Student: How can a helical minibinder grip a surface where exposed hydrophobic strands border polar, often acidic loops? The target is an Actinomycetes DUF6036 family nucleotidyltransferase: MSQGRPLDAARVLALFQELSDRLAQAGVSAQLFVVGGAAMALAYDDGRVTRDVDALFVPAPEVRQIAEEMSIAHGLEPDWLNDAAKGFLPGDDQHPATVFESESLLVQVPSPEYLLAMKLHASRDDRDLDDAVVLFNRLGYTSAQDCIELLTETYPLGQLLPRHRYLAEEVADRANTARAQDGPNPSRSAGHRAGFQPFDDPWKRRDPRPGTSGPQLGM

The starting binder is: QSSAEASLERELRRAIQQLQELRERRARGGGDGDSAADAWEMWLLRKYIRFLERRRRRAAARR

Co-folded model of the target and the binder:
Amino acid sequence: MSQGRPLDAARVLALFQELSDRLAQAGVSAQLFVVGGAAMALAYDDGRVTRDVDALFVPAPEVRQIAEEMSIAHGLEPDWLNDAAKGFLPGDDQHPATVFESESLLVQVPSPEYLLAMKLHASRDDRDLDDAVVLFNRLGYTSAQDCIELLTETYPLGQLLPRHRYLAEEVADRANTARAQDGPNPSRSAGHRAGFQPFDDPWKRRDPRPGTSGPQLGM
Amino acid sequence: QSSAEASLERELRRAIQQLQELRERRARGGGDGDSAADAWEMWLLRKYIRFLERRRRRAAARR
Repeated sequence: MSQGRPLDAARVLALFQELSDRLAQAGVSAQLFVVGGAAMALAYDDGRVTRDVDALFVPAPEVRQIAEEMSIAHGLEPDWLNDAAKGFLPGDDQHPATVFESESLLVQVPSPEYLLAMKLHASRDDRDLDDAVVLFNRLGYTSAQDCIELLTETYPLGQLLPRHRYLAEEVADRANTARAQDGPNPSRSAGHRAGFQPFDDPWKRRDPRPGTSGPQLGM
Repeated sequence: QSSAEASLERELRRAIQQLQELRERRARGGGDGDSAADAWEMWLLRKYIRFLERRRRRAAARR
């Protein structure tokens, strides 16, 4: 059961450009809301690769048919674009970010808080925890309580389990331990990072792409 | 009106009709239960309608 090659952000954006071109040729406009690992790769973690693009899309029949034609043309998995998460969304996202726009195609991803809440709520593996740490740090969170408040706000009415507190504590512990090991020195140098730092050390990221995650993708 | 503008008008009409059908389904079902799936679908459909309306305004401005 070998899988196709993983998709990085550049490959996903190239696929969106071709989807846009094919939509324009068909006289169709479409909108996507991309979640999961592809959303991480496009907006929040440049080094993230993903197996697929999990998205809600409208109009569904036309988008699905073009995605199937593209899978054949590029040797992609038949479900490279899919809507597997559609039953698991907690509700409206107040601040989605645009990651691609053309005359025929608008692609948005969740806000970092919405995506963090989804990762914490559903997480059962290390990839989701790694993603959650990235989002936790991007949001400037410092404690598990920040995550608990986010989850309560995003998933009202009894959707939280005791496991979600463990996950929030695990994410906060991973983020804070990494900062303590790499971060502030007891150095008292004036004007330097004086020991309180919400950001990771850049070389620990192993990310050679400066400016990643800075501005949203050019909207 | 051009063929591209006519196509946009058909897309808009279809999207508005779909939104109306979702609203009627939700109203008949009492407004809860499985309405979570309807809610995000309505949310995305409203965003799509706004996108189509923006495209229509741009097409009209080119005339």

Tutor: It must cover nonpolar groups while leaving polar ones with partners or water. All structures and binding effects here are predicted, not measured. Each step mutates the parent sequence, the best design so far.

Student: What does R46->D/R54->Y do in the binder's second helix?

Tutor: Predicted affinity decreases sharply. R54's salt bridge to target E101 becomes a glancing tyrosine contact, position 46 stops brushing target D92, and the binder shifts. Losing positive charge near these acids probably hurts, though neither mutation is isolated.

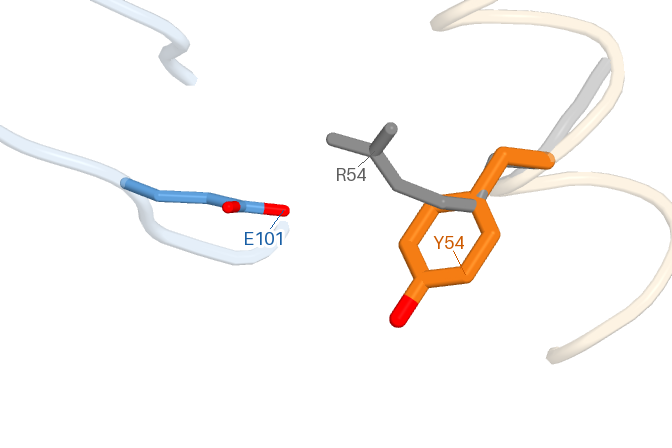
R54->Y near target E101, with the old binder overlaid on the new pose, the old side chain gray, the new orange and the target blue. Dashes in these pictures mark polar contacts in a single prediction; the text follows the consensus of the predictions, so the two can differ.

Student: And F51->S, on the same helix?

Tutor: It scores far below the parent sequence. Phenylalanine rests against target S104, L105 and L106, whereas serine only grazes target Q31 in a shifted pose. Serine seems too small and polar to cover those leucines.

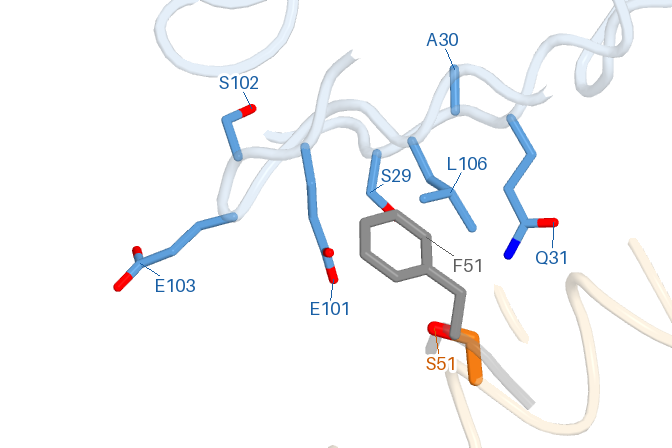
F51->S with target Q31, E103 and L106.

Student: What about R46->E/F51->L?

Tutor: The calculation strongly disfavors it. The binder cannot be placed reliably, so its new contacts are unknown. Glutamate might repel target D92, and leucine might not fill the ring's space.

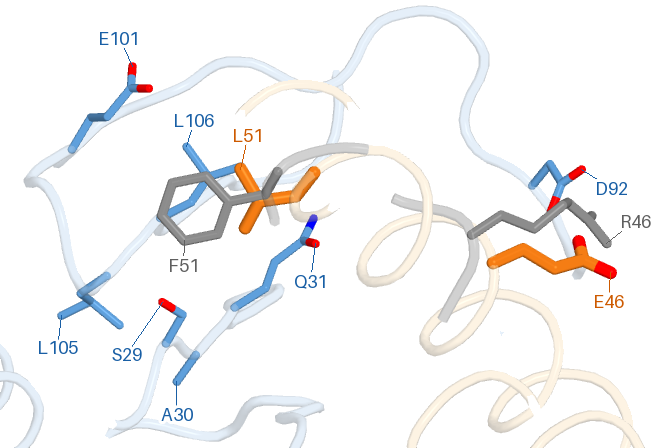
R46->E/F51->L with target D92, L105 and L106.

Student: How does L52->Y fare?

Tutor: Predicted affinity decreases greatly. L52, in the second helix, only skims target S29, and the variant has no dependable placement. Tyrosine may be too bulky, but the contacts don't explain the loss.

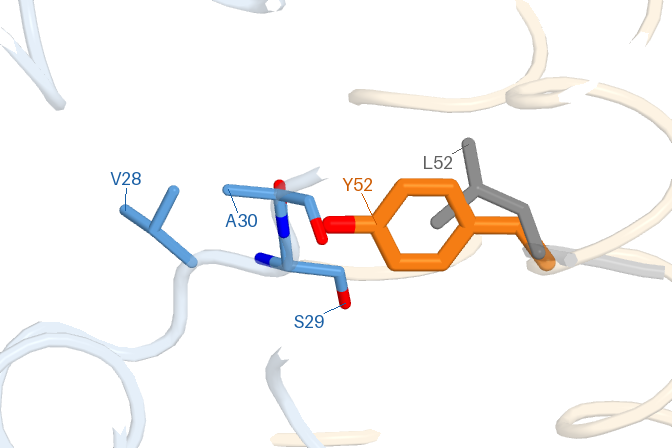
L52->Y overlaid on the parent's pose, with target V28, S29 and A30.

Student: What happens with F51->H?

Tutor: It is strongly disfavored, and the binding geometry becomes uncertain. Histidine keeps a ring, but a smaller, more polar one that presumably suits the target's leucines poorly.

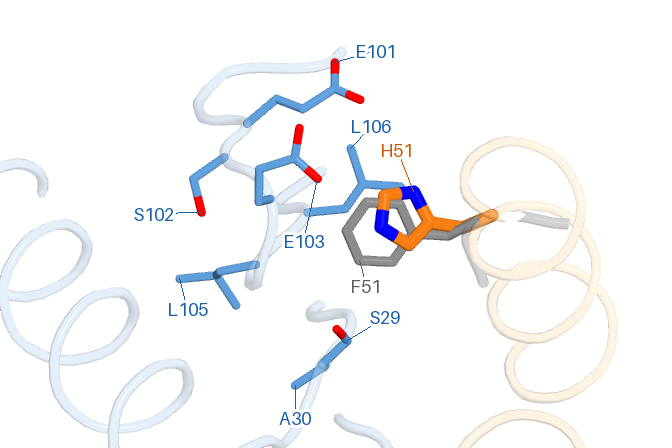
F51->H with target E103, L105 and L106.

Student: And F51->D?

Tutor: That scores far below the parent sequence. The ring's packing gives way to marginal contacts with target S29 and Q31, the binder moves, and its R54 loses target E101. A carboxylate is probably costly among leucines and acids.

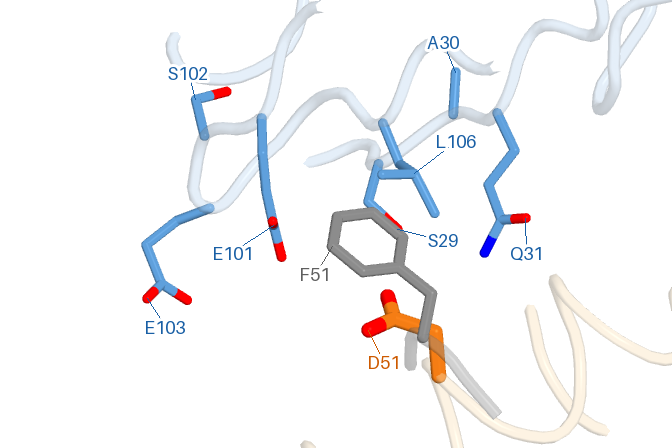
F51->D with target S29, Q31, E101 and L106.

Student: What comes of R54->N/R55->H?

Tutor: A large decrease in predicted affinity, with no trustworthy pose. In the parent, R54 pairs with target E101, while R55 hydrogen-bonds to target S29 and the E103 backbone. The replacements likely lack the reach and charge, though their separate effects are unknown.

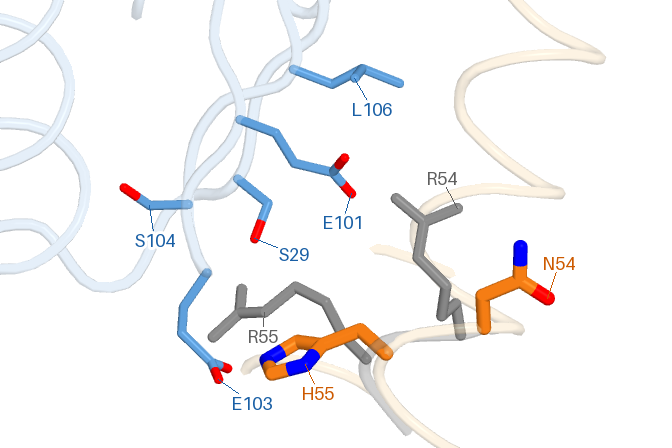
R54->N/R55->H with target S29, E101 and E103.

Student: How about K47->Y, midway along that helix?

Tutor: It is disfavored by the calculation. Lysine's hydrogen bond to target Q108 is traded for packing against target P96 and Q108. Binder R46 gains a salt bridge to target D92, but the lost hydrogen bond may matter more.

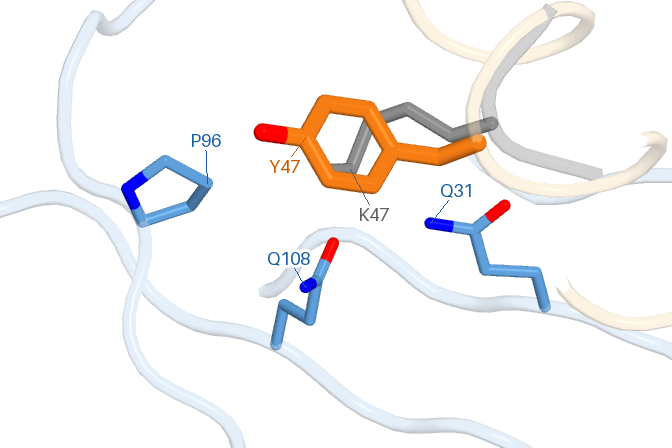
K47->Y with target Q31, P96 and Q108.

Student: And E11->L/Y48->I, one in each helix?

Tutor: Predicted affinity decreases steeply, and no clear pose emerges. E11 hydrogen-bonds to target S29's side chain and backbone, which leucine's side chain cannot do. Y48 covers target S29, A30, Q31, V58 and P59, probably too wide a patch for isoleucine. Either loss could be responsible.

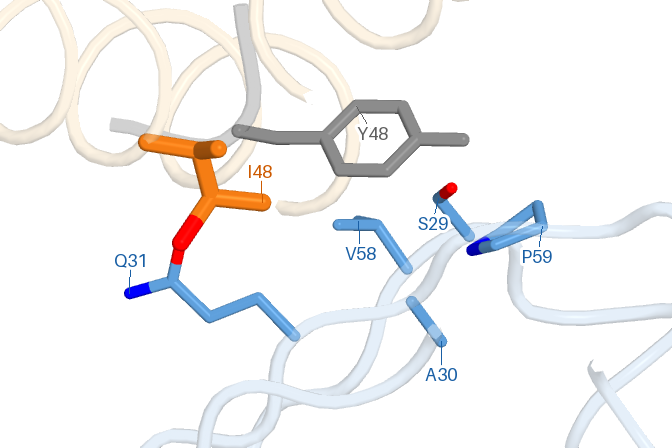
Y48->I with target S29, Q31, V58 and P59.

Student: What does E11->S/L52->I give?

Tutor: It scores below the parent sequence. Serine keeps none of E11's hold on target V28 and S29, while position 52 grazes S29 as before. That points toward position 11 without isolating it.

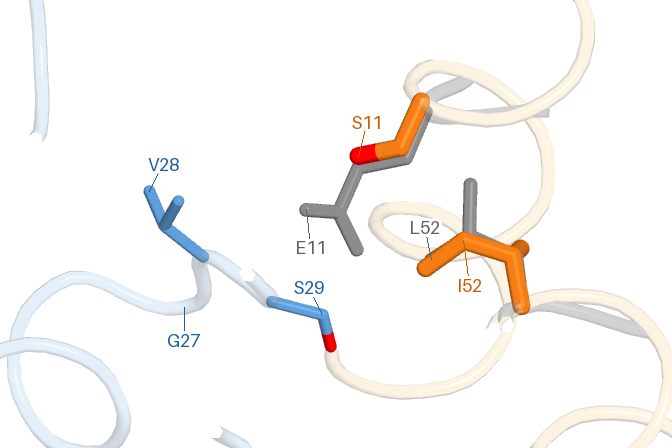
E11->S/L52->I with target G27, V28 and S29.

Student: And R58->E/R62->L, near the binder's C-terminus?

Tutor: Predicted affinity is essentially unchanged, so the parent sequence stays. R62's salt bridge to target E103 disappears, as does R58's faint contact with target E101. These peripheral charge pairs may be worth little in water.

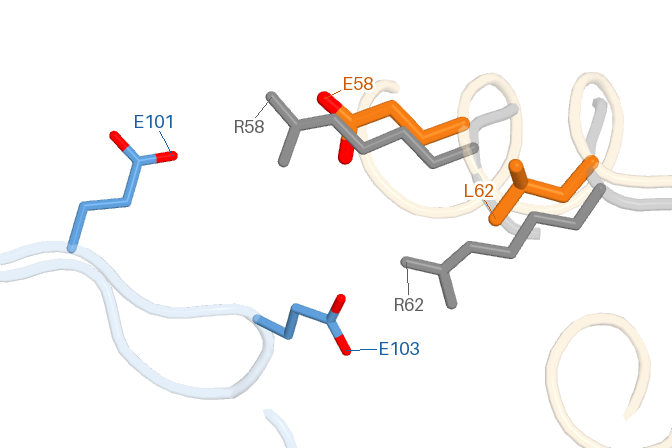
R58->E/R62->L with target E101 and E103.

Student: What about L45->V/F51->A?

Tutor: The pair is heavily disfavored, leaving the pose unresolved. L45 only brushes target V58, so removing F51's ring is the likelier cause, given the single mutations there.

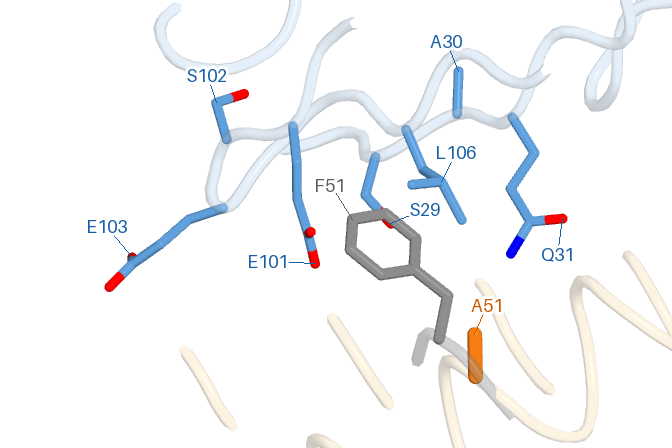
F51->A with target Q31, E103 and L106.

Student: How does L44->F do?

Tutor: It scores about level and is not kept. Leucine already sits against target Q31, L56, F57 and V58. Phenylalanine adds target L32 and F33, but binder W40 loses target K86 and binder Y48 loses target P59, so the changes may cancel.

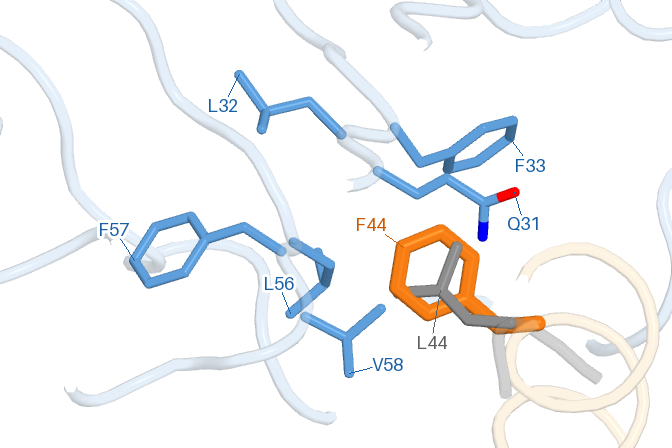
L44->F with target Q31, L32, F33 and L56.

Student: And K47->R/Y48->F?

Tutor: Predicted affinity increases, and this becomes the parent sequence. Arginine keeps the hydrogen bond to target Q108 and adds packing against target P96. Phenylalanine covers tyrosine's patch, giving up the hydrogen bond to target S29's backbone, and binder L45 settles against target V58. Arginine may combine what lysine and tyrosine each offer at 47, but neither mutation can take the credit alone.

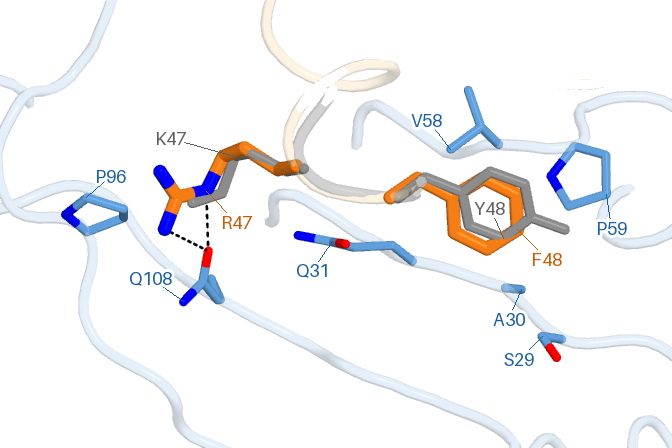
K47->R/Y48->F with target S29, V58, P96 and Q108.

Student: What does D32->N/A36->L do?

Tutor: It scores about the same as the new parent sequence and is dropped. Position 32, in the binder's loop, makes no lasting target contact either way. L36, early in the second helix, reaches target P90 without evident benefit.

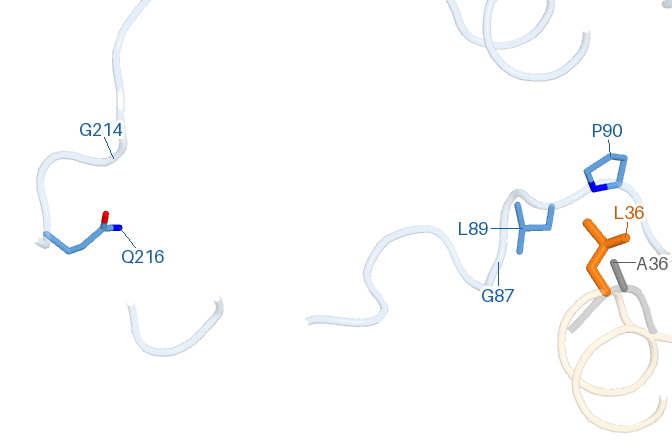
A36->L with target G87, L89 and P90.

Student: And E11->I, in the first helix?

Tutor: The calculation strongly disfavors it, and the binder's placement is uncertain. Isoleucine cannot replace glutamate's hydrogen bonds to target S29, a plausible cause that also fits the leucine and serine variants.

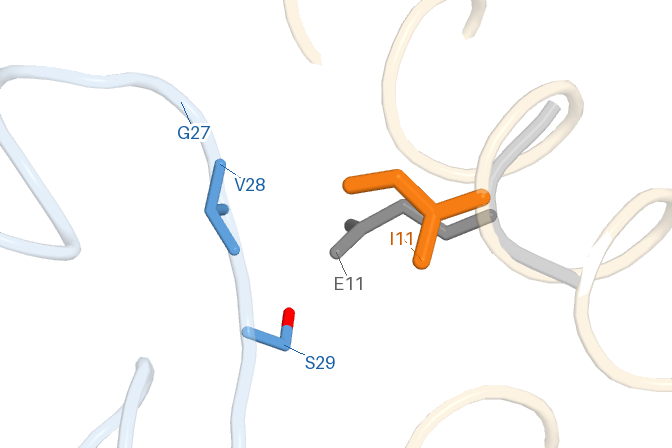
E11->I overlaid on the parent's pose, with target G27, V28 and S29.

Student: What about W40->A, in the second helix?

Tutor: It scores above the parent sequence and is carried forward. Tryptophan contacts target L56, K86 and L89 and hydrogen-bonds to K86's backbone. Alanine keeps only L89, while binder A37 now meets target K86. Less bulk may let the helix seat better, though contacts alone don't explain the gain.

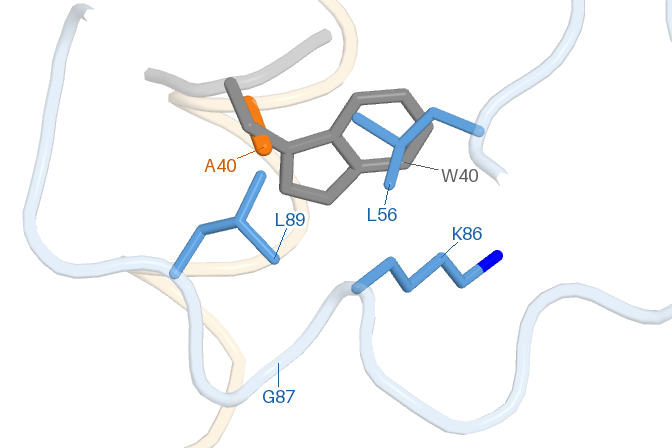
W40->A with target L56, K86 and L89.

Student: And W43->Y/A60->R?

Tutor: Predicted affinity holds steady, and the parent sequence stays. Tyrosine preserves tryptophan's packing against target F33, D92 and D93 and adds a hydrogen bond to D93's backbone, so either ring seems adequate. Neither residue at binder position 60 engages the target.

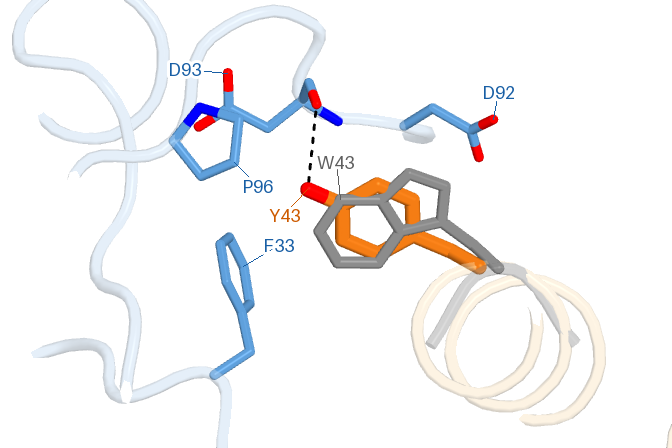
W43->Y with target F33, D92 and D93.

Student: Which design is best overall?

Tutor: The one carrying W40->A/K47->R/Y48->F, which scores above the start and has a confidently predicted interface: QSSAEASLERELRRAIQQLQELRERRARGGGDGDSAADAAEMWLLRRFIRFLERRRRRAAARR

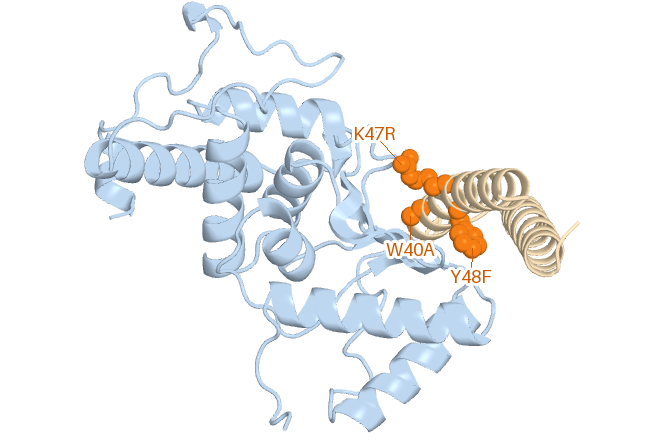
The final complex, with the target pale blue, the binder pale orange and the W40->A/K47->R/Y48->F side chains as orange spheres.

Student: So what does this target want from a binder?

Tutor: The predictions favor a hydrophobic helix face: an aromatic ring at 43 against target F33, leucine or phenylalanine at 44 against target L56, a ring at 48 over target Q31 and V58, and especially phenylalanine at 51 against target L105 and L106.

Around that face, they favor glutamate at 11 for target S29, arginine at 47 (assessed together with F48) for target Q108 and P96, and arginines at 46, 54 and 55 toward target D92, E101 and E103, though those three change only in paired mutations. At 40, small alanine is preferred to tryptophan.

They argue against smaller or polar residues at 51, tyrosine at 47 or 52, losing E11's hydrogen bonds, and stripping positive charge from the middle of the interface. The binder's loop and C-terminal end appear more tolerant, and extra contact alone does not guarantee higher predicted affinity.